# Side-chain changes in a minibinder against the 5'-nucleotidase SurE

The binder covers a loop-rich surface of the 5'-nucleotidase SurE from Leptospira biflexa serovar Patoc, where glycines and hydrophobic side chains lie among charged residues. It is a minibinder of 67 residues in three helices. All structures and effects on binding described here are computed estimates, presumably reasonable but not measured.

Target sequence: MNLLITNDDGISSAGIKALERVLGKSYNTYLIAPLKERSVTSMALTVFQGMRVERINDNHYIADGFPVDCVNIGLYAEIFPKIDFVISGINRGVNMGYDVHYSGTVGAAKHGALHGIPSLAVSSGRIDPEDGYEKEAELVLAFLEQYKSQIQSGEIWNLNFPPEVSGTGTISELVFTRLGRRRYSEKYEKKQIIEGVSEFQLNGSLLGHDEETGTDFEAYAQGKIPLTPIQLDLTEKNRLKELLTNR

Starting binder sequence: MRRFLLRFLQRMSFKYGVSRDFQREFLASARPIVESPGFRSMSEEGLEEVLRPLFYEMYRAYFRRNR

Predicted starting complex, target first:
């Protein structure tokens, strides 16, 4: 089974290295990652210009593009064998709730799934752990052994590790969740440079979030491992039926 | 300086999913540090190198206390 591994932190990140080292014991691993950190890039894709791709070795590449580009190159540029599974991660920081709409980590997994490849997004709330995310990677290995065949067409699964992780190799701490909501208080500071030209700097206030029962934020706060299936079809099917009926 | 501290805290809170109560606790501890004379001339990169370990320690303690 051939795993494509990417991220939005770059090829040298601790999280992608941990996945390669741990999953490489059981699977063939193929890595392609952005040249530069690509946070908050969502589904950005390079279409109308060439993309520089550097070969480090047969299994490791760097692309001058976005995380979605890395997946696209890995699936179609004939630099790897046929890919059976896409993993985006392990991201340094979390991608929960409605933040998934902005995430390049989640976006890369969505792109794999849009092309018919089972895909997983993996993020961690552990802050620069001394084991380099080895505990998370061992749990991802256990996850793949139990659940990889259950990821349905038209979805991805989004996995977030809490700030404290047991490296037991079991997945009993996984909890299936819905996306929570994060509350933002967006505020800009304006600095006028010259007449008609200003610089705006986003200056946030304190963040909040939804910890309602069944959400990823609740599970995370409890020290559990939230796992959310996220559908790709954005059609609100119930509203569509309603609108067609009420013509 | 207060602007930088708030931007740092917003970035870290977004990244690590921290609660509003923790954010208030962190601000209370961090503000005296960044407003001290030794830190007022420090670069933003230098301030981040001080604040990041403080954030790590405080959040892990907060998380354990409120698990």
């Amino acid at each position: 089974m051939n795993l494509l591994i990417t991220n939005d932190d770059g090829i040298s990140s601790a999280g992608i290295k941990a996945l390669e080292r741990v999953l490489g014991k059981s699977y063939n691993t193929y890595l392609i990652a952005p040249l530069k950190e690509r946070s908050v890039t969502s589904m950005a894709l390079t279409v109308f210009q060439g993309m520089r791709v550097e070969r480090i070795n047969d299994n490791h590449y760097i692309a001058d593009g976005f995380p979605v580009d890395c997946v696209n190159i890995g699936l179609y540029a004939e630099i790897f064998p046929k890919i059976d599974f896409v993993i985006s991660g392990i991201n340094r920081g979390v991608n929960m709730g409605y933040d998934v709409h902005y995430s390049g980590t989640v976006g890369a997994a969505k792109h794999g799934a849009l092309h018919g490849i089972p895909s997983l997004a993996v993020s961690s709330g552990r802050i620069d752990p001394e084991d380099g995310y080895e505990k998370e990677a061992e749990l991802v290995l256990a996850f793949l052994e139990q659940y990889k065949s259950q990821i349905q067409s038209g979805e991805i699964w989004n996995l977030n590790f809490p700030p404290e992780v047991s490296g037991t190799g079991t997945i009993s701490e996984l909890v299936f969740t819905r996306l929570g909501r994060r509350r933002y208080s967006e505020k800009y500071e304006k600095k006028q440079i010259i007449e008609g030209v200003s610089e705006f700097q986003l200056n946030g206030s304190l963040l909040g979030h939804d910890e309602e029962t069944g959400t990823d934020f609740e599970a995370y706060a409890q020290g559990k491992i939230p796992l959310t299936p996220i559908q790709l079809d954005l059609t609100e099917k119930n509203r569509l039926k309603e609108l067609l009926t009420n013509r | 300086m207060r602007r930088f501290l708030l931007r740092f805290l917003q970035r870290m809170s977004f990244k690590y999913g921290v609660s509003r109560d923790f954010q208030r606790e962190f601000l209370a501890s961090a503000r005296p540090i960044v407003e001290s004379p030794g830190f007022r001339s420090m670069s933003e990169e230098g301030l981040e190198e001080v604040l990041r370990p403080l954030f790590y320690e405080m959040y892990r303690a907060y998380f354990r206390r409120n698990r």

In the starting model, helix 1 of the binder meets target residues R92 to V94, R182, Y184 and G204. Helix 2 lies against the target loop from L206 to G208, and helix 3 covers target I127, P163 and E164. Each mutant is compared with the parent sequence, meaning the best design at that point.

## Helices 1 and 2 at the target loop around L207

The binder with Q to V at position 23 is predicted to bind more weakly than the parent sequence. Binder Q23, in helix 2, rests against target L206 and L207 and hydrogen bonds to the L207 backbone. The shorter, β-branched valine side chain cannot form that bond and is less suited to a helix. Either could matter, but the mutant cannot be placed reliably on the target, and Q23 stays.

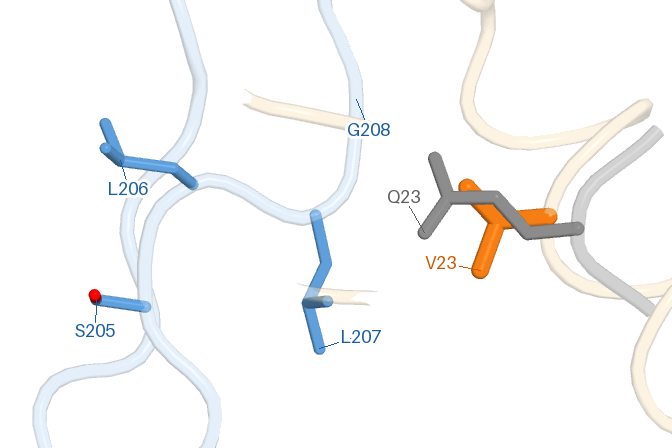
Q to V at binder position 23, with the old side chain in gray, the new one in orange and target S205 to G208 in blue. These views use one predicted model apiece and draw its polar contacts as dashes; the text goes by what most predictions agree on, which may be fewer bonds.

Swapped into the parent sequence, Q to Y at position 10, D to A at position 21 and F to I at position 63 boost predicted binding. In helix 1, Y10 gives up the glutamine's hydrogen bond to the target G204 backbone, but its broad side chain covers target N203 as well as G204 and L207. In helix 3, the smaller I63 keeps target P163 and A221 while releasing E164 and G223. Position 21 has no lasting contact in either form. The credit cannot be divided, and all three changes are carried forward.

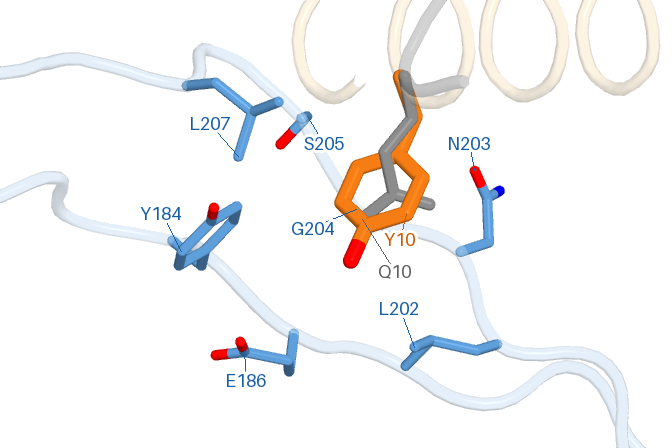
Q to Y at binder position 10, beside target E186, N203, G204 and L207.

For the mutant with L to R at position 6, R to S at position 7, S to A at position 13 and Q to V at position 23, predicted affinity is down. No dependable binding arrangement emerges. Serine cannot replace the salt bridge from binder R7 to target E189, although V23 is unfavorable alone and may be explanation enough. None of the changes is kept.

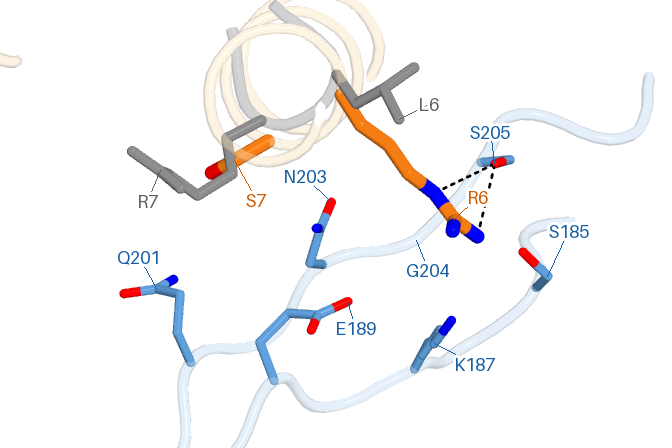
L to R at binder position 6 and R to S at position 7, near target E189, Q201 and N203.

## The first binder loop and its flanking helices

When it comes to V to A at position 18, modelled binding gets slightly better. This loop valine only grazes target L207 and H209, and alanine has no persistent contact. Elsewhere, binder R20 gains contact with target L207, and binder R60 pairs with target E164. The smaller residue may let its neighbors settle, and A18 enters the parent sequence.

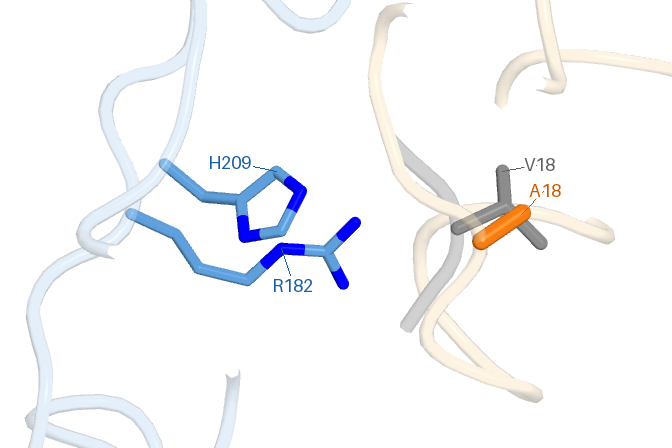
V to A at binder position 18, with target R182 and H209.

The binder with F to K at position 14, R to E at position 20 and Y to F at position 59 is comparable to the parent sequence in predicted affinity. Binder K14 trades aromatic packing against target Y184 for a salt bridge with E186, contact with L207 and a backbone hydrogen bond to R182. Binder E20 shifts its packing from target L207 and G208 to L206 and forms a main-chain hydrogen bond with L207. Binder F59 retains target P163 and Y220. Gains and losses appear to cancel, and the parent stands.

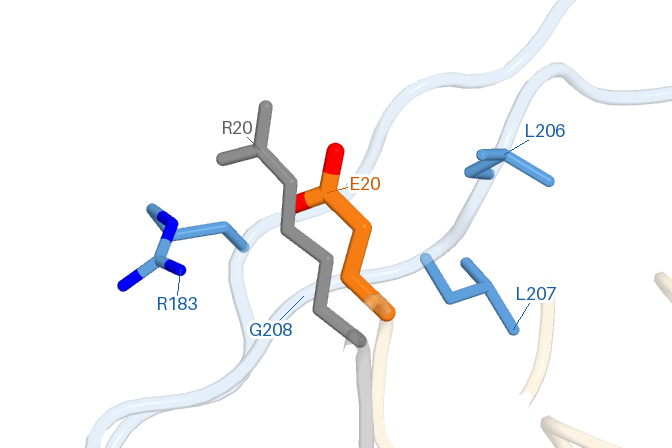
R to E at binder position 20, beside target R183 and L206 to G208.

Introduced together, R to E at position 20, S to A at position 29, E to A at position 35 and S to D at position 36 slightly impair predicted binding. Binder E20 pairs with target R183 and touches L206, but gives up the arginine's packing against L207 and G208. The other three positions have no regular target partner. The new charge pair evidently does not make this set favorable, and it is dropped.

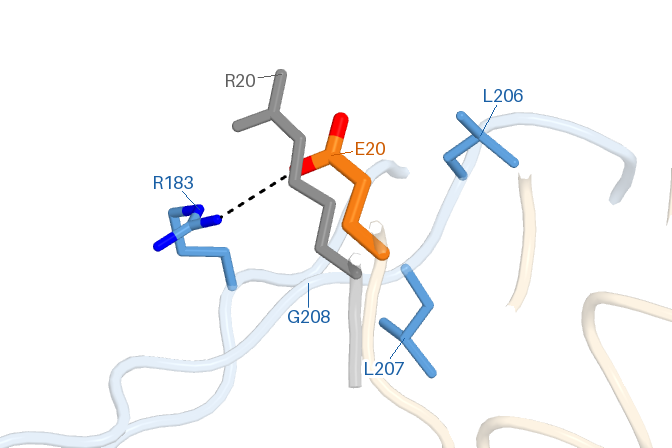
R to E at binder position 20, with target R183, L206, L207 and G208.

With F to K at position 14, S to P at position 19, R to E at position 20 and Y to F at position 59, computed affinity is up. Binder K14 leaves target Y184 to lie along L207, and its backbone bonds to R182. Binder Y10 gains a hydrogen bond to target E186, and binder R24 reaches target L206, while E20 of the binder makes only glancing contact.

P19 alone distinguishes this mutant from the earlier one changed at positions 14, 20 and 59, so it accounts for the improvement in this background. It touches target H209 less than serine does, which suggests that it acts by stiffening the loop leading into helix 2. All four changes are carried forward.

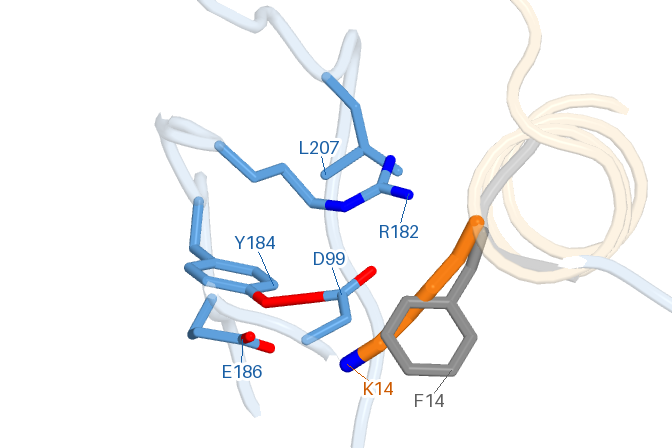
F to K at binder position 14, among target D99, R182, Y184, E186 and L207.

As for K to R at position 14, G to S at position 17, Q to V at position 23 and F to R at position 59, predicted binding gets much worse. The complex is too uncertain for contacts to be assigned. Besides including V23, the mutant puts a charge where binder F59 meets target P163 and Y220. It also adds a side chain at a loop glycine close to target V94, M96 and R182. Any of the changes may contribute, and all are discarded.

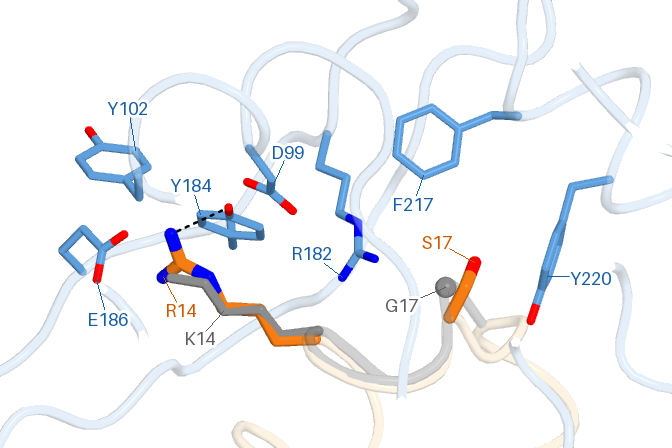
K to R at binder position 14 and G to S at position 17, near target D99, R182, Y184 and Y220.

The binder with S to D at position 13, K to Y at position 15, A to H at position 18 and I to Y at position 63 is predicted to bind far more weakly than the parent sequence. It too lacks a reliable placement. In the parent, binder K15 lies over target R92 and G93 and forms a main-chain hydrogen bond with V94, while binder I63 fits against target P163 and A221. Three new rings may crowd the interface, but no single cause is isolated. The parent is retained.

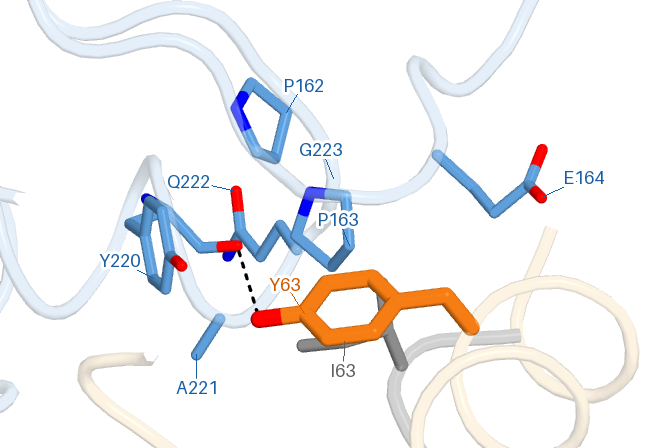
I to Y at binder position 63, beside target P163, E164, A221 and G223.

## The contact faces of helices 1 and 3

Placed in the parent sequence, Y to I at position 10 does not appreciably alter predicted binding. Isoleucine loses the hydrogen bond to target E186 and the contact with N203, yet covers G204, S205 and L207. Nonpolar coverage of this loop therefore seems more important than the tyrosine hydroxyl. Y10 stays.

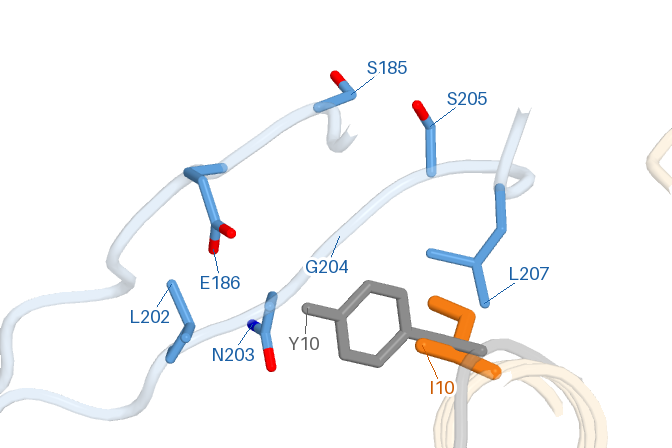
Y to I at binder position 10, with target E186, G204, S205 and L207.

For R to N at position 7, R to K at position 24, P to E at position 32 and E to D at position 44, expected affinity is flat. Binder N7 exchanges the salt bridge with target E189 for a hydrogen bond to N203, which may compensate. Binder K24 loses the arginine's contact with target L206, and positions 32 and 44 remain unengaged. Neither arginine appears essential, but the mutant is not adopted.

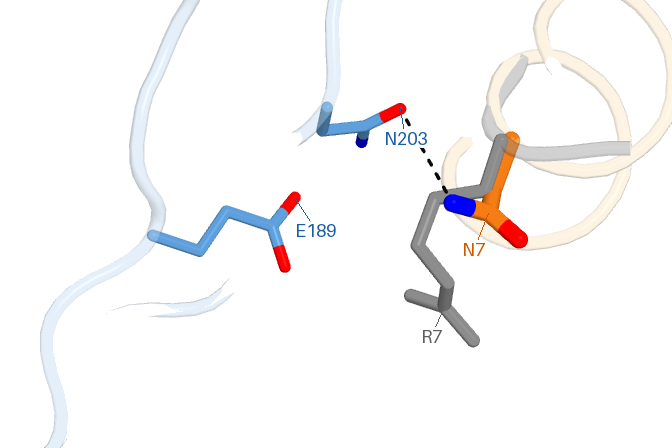
R to N at binder position 7, beside target E189 and N203.

In the case of R to L at position 24, Y to I at position 56 and R to T at position 67, modelled binding gets worse. Binder L24 preserves contact with target L206, and the terminal T67 picks up target S166. Binder Y56 spans target R126, I127 and P163 and hydrogen bonds to the P163 backbone, whereas isoleucine reaches only I127. That lost reach is the likeliest cause, though it is not tested separately. The parent is unchanged.

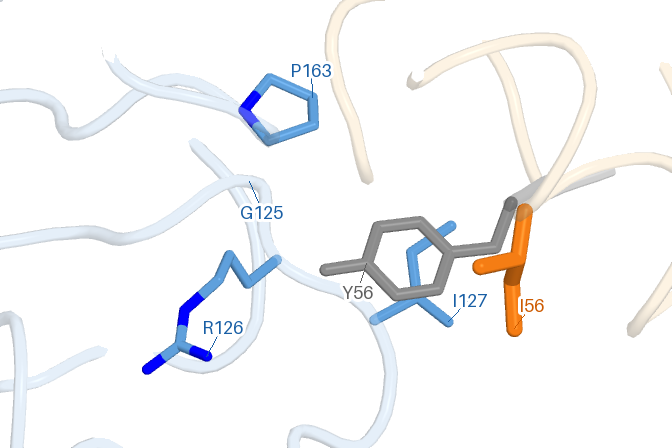
Y to I at binder position 56, with target G125, R126, I127 and P163.

The binder with L to G at position 6 is predicted to bind about as well as the parent sequence. Both residues merely brush target N203 and G204, so the leucine side chain probably adds little at this edge of the interface. L6 is kept.

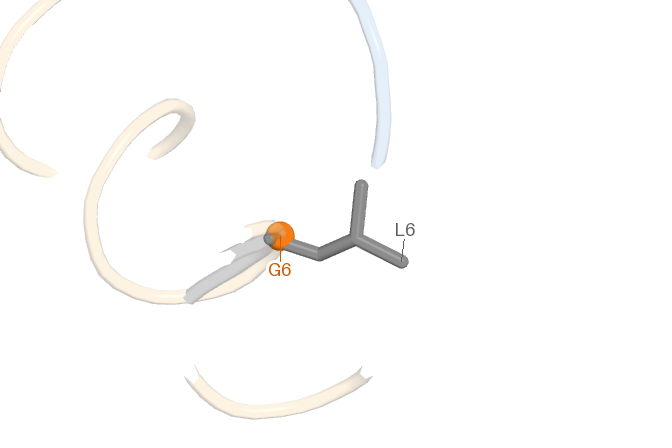
L to G at binder position 6, with no target residue near enough to be drawn.

Reverting F to Y at position 59 severely impairs predicted binding. The ring's packing against target P163 and Y220 becomes marginal, and the whole binder shifts, separating its Y16 from target G93 and its Q23 from target L206. The added hydroxyl may be hard to accommodate here. However, tyrosine packs at this same site in earlier parents, so the penalty probably depends on the accompanying changes. F59 remains.

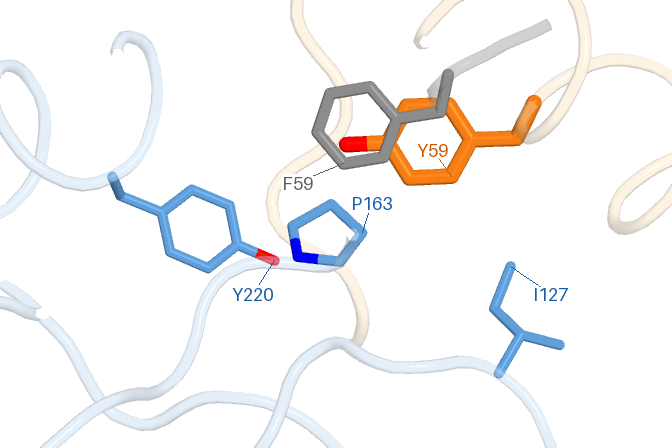
F to Y at binder position 59, beside target I127, P163 and Y220.

## The target surface around L206 and R182

With Q to L at position 23, predicted affinity is slightly down. Leucine maintains contact with target L206 but cannot hydrogen bond to the L207 backbone. The penalty is milder than that of valine in the starting sequence, suggesting that side-chain length and helix compatibility matter alongside the hydrogen bond. Q23 is retained.

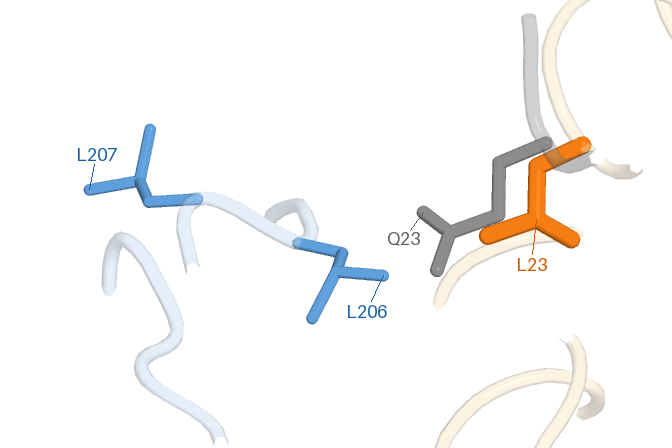
Q to L at binder position 23, with target L206 and L207.

When it comes to R to A at position 3, S to A at position 13, K to R at position 14 and G to S at position 17, computed binding gets far worse. Positions 3 and 13 touch the target only lightly before and after. Binder R14 gains a salt bridge with target D99 but sits close to the positive charge of target R182, and binder S17 presses against target Y220. Binder Y10 loses target N203 and L207, and binder Q23 loses target L206.

Charge repulsion or the loss of glycine's backbone freedom could be responsible. Both mutants containing R14 and S17 fare very poorly, but neither separates them from each other or from further changes. This set is not kept.

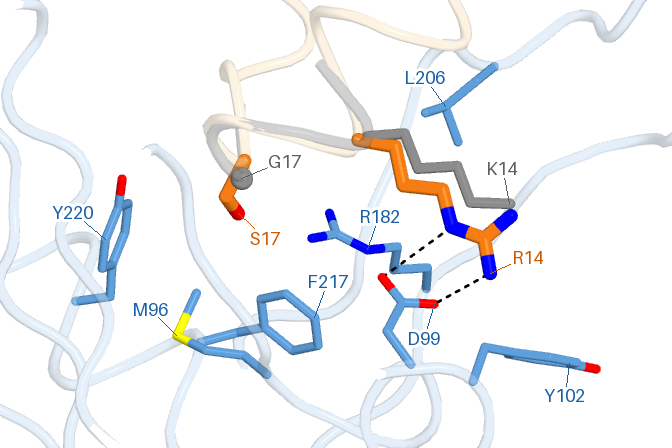
K to R at binder position 14 and G to S at position 17, among target M96, D99, R182 and Y220.

## The interface as a whole

The best design differs from the start by Y10, K14, A18, P19, E20, A21, F59 and I63. It is predicted to bind far better than the starting binder, with moderate confidence in the modelled interface.

Final binder sequence: MRRFLLRFLYRMSKKYGAPEAFQREFLASARPIVESPGFRSMSEEGLEEVLRPLFYEMFRAYIRRNR

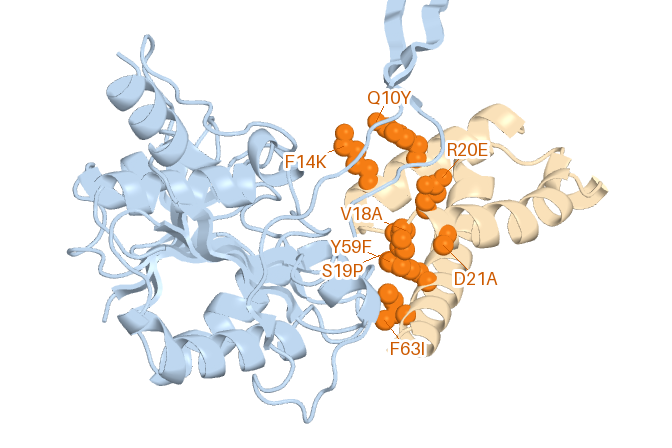
The final complex, with the target in pale blue, the binder in pale orange and side chains that differ from the start as orange spheres.

Along the target segment from N203 to L207, the predictions favor a substantial packing residue at binder position 10, either tyrosine or isoleucine, and a glutamine at position 23 that reaches the target backbone. Binder K14, K15 and Y16 attach the end of helix 1 through their own backbone hydrogen bonds to target R182, V94 and Y220, respectively. The adjoining binder loop fares best with G17, a small residue at 18 and proline at 19. Over target I127, P163, Y220 and A221, the favored binder face is hydrophobic, comprising F55, a hydrogen-bonding Y56, F59 and I63. At its margins, binder R52 and R64 pair with target D128 and E164.

Binder positions 6, 7 and 24 appear more tolerant. The predictions argue against valine at 23 and, in the final background, tyrosine at 59. Less directly, they disfavor shortening Y56 and combining arginine at 14 with serine at 17. Overall, they favor close packing and backbone hydrogen bonds along the target's loops, while an added salt bridge is no assurance of better predicted binding.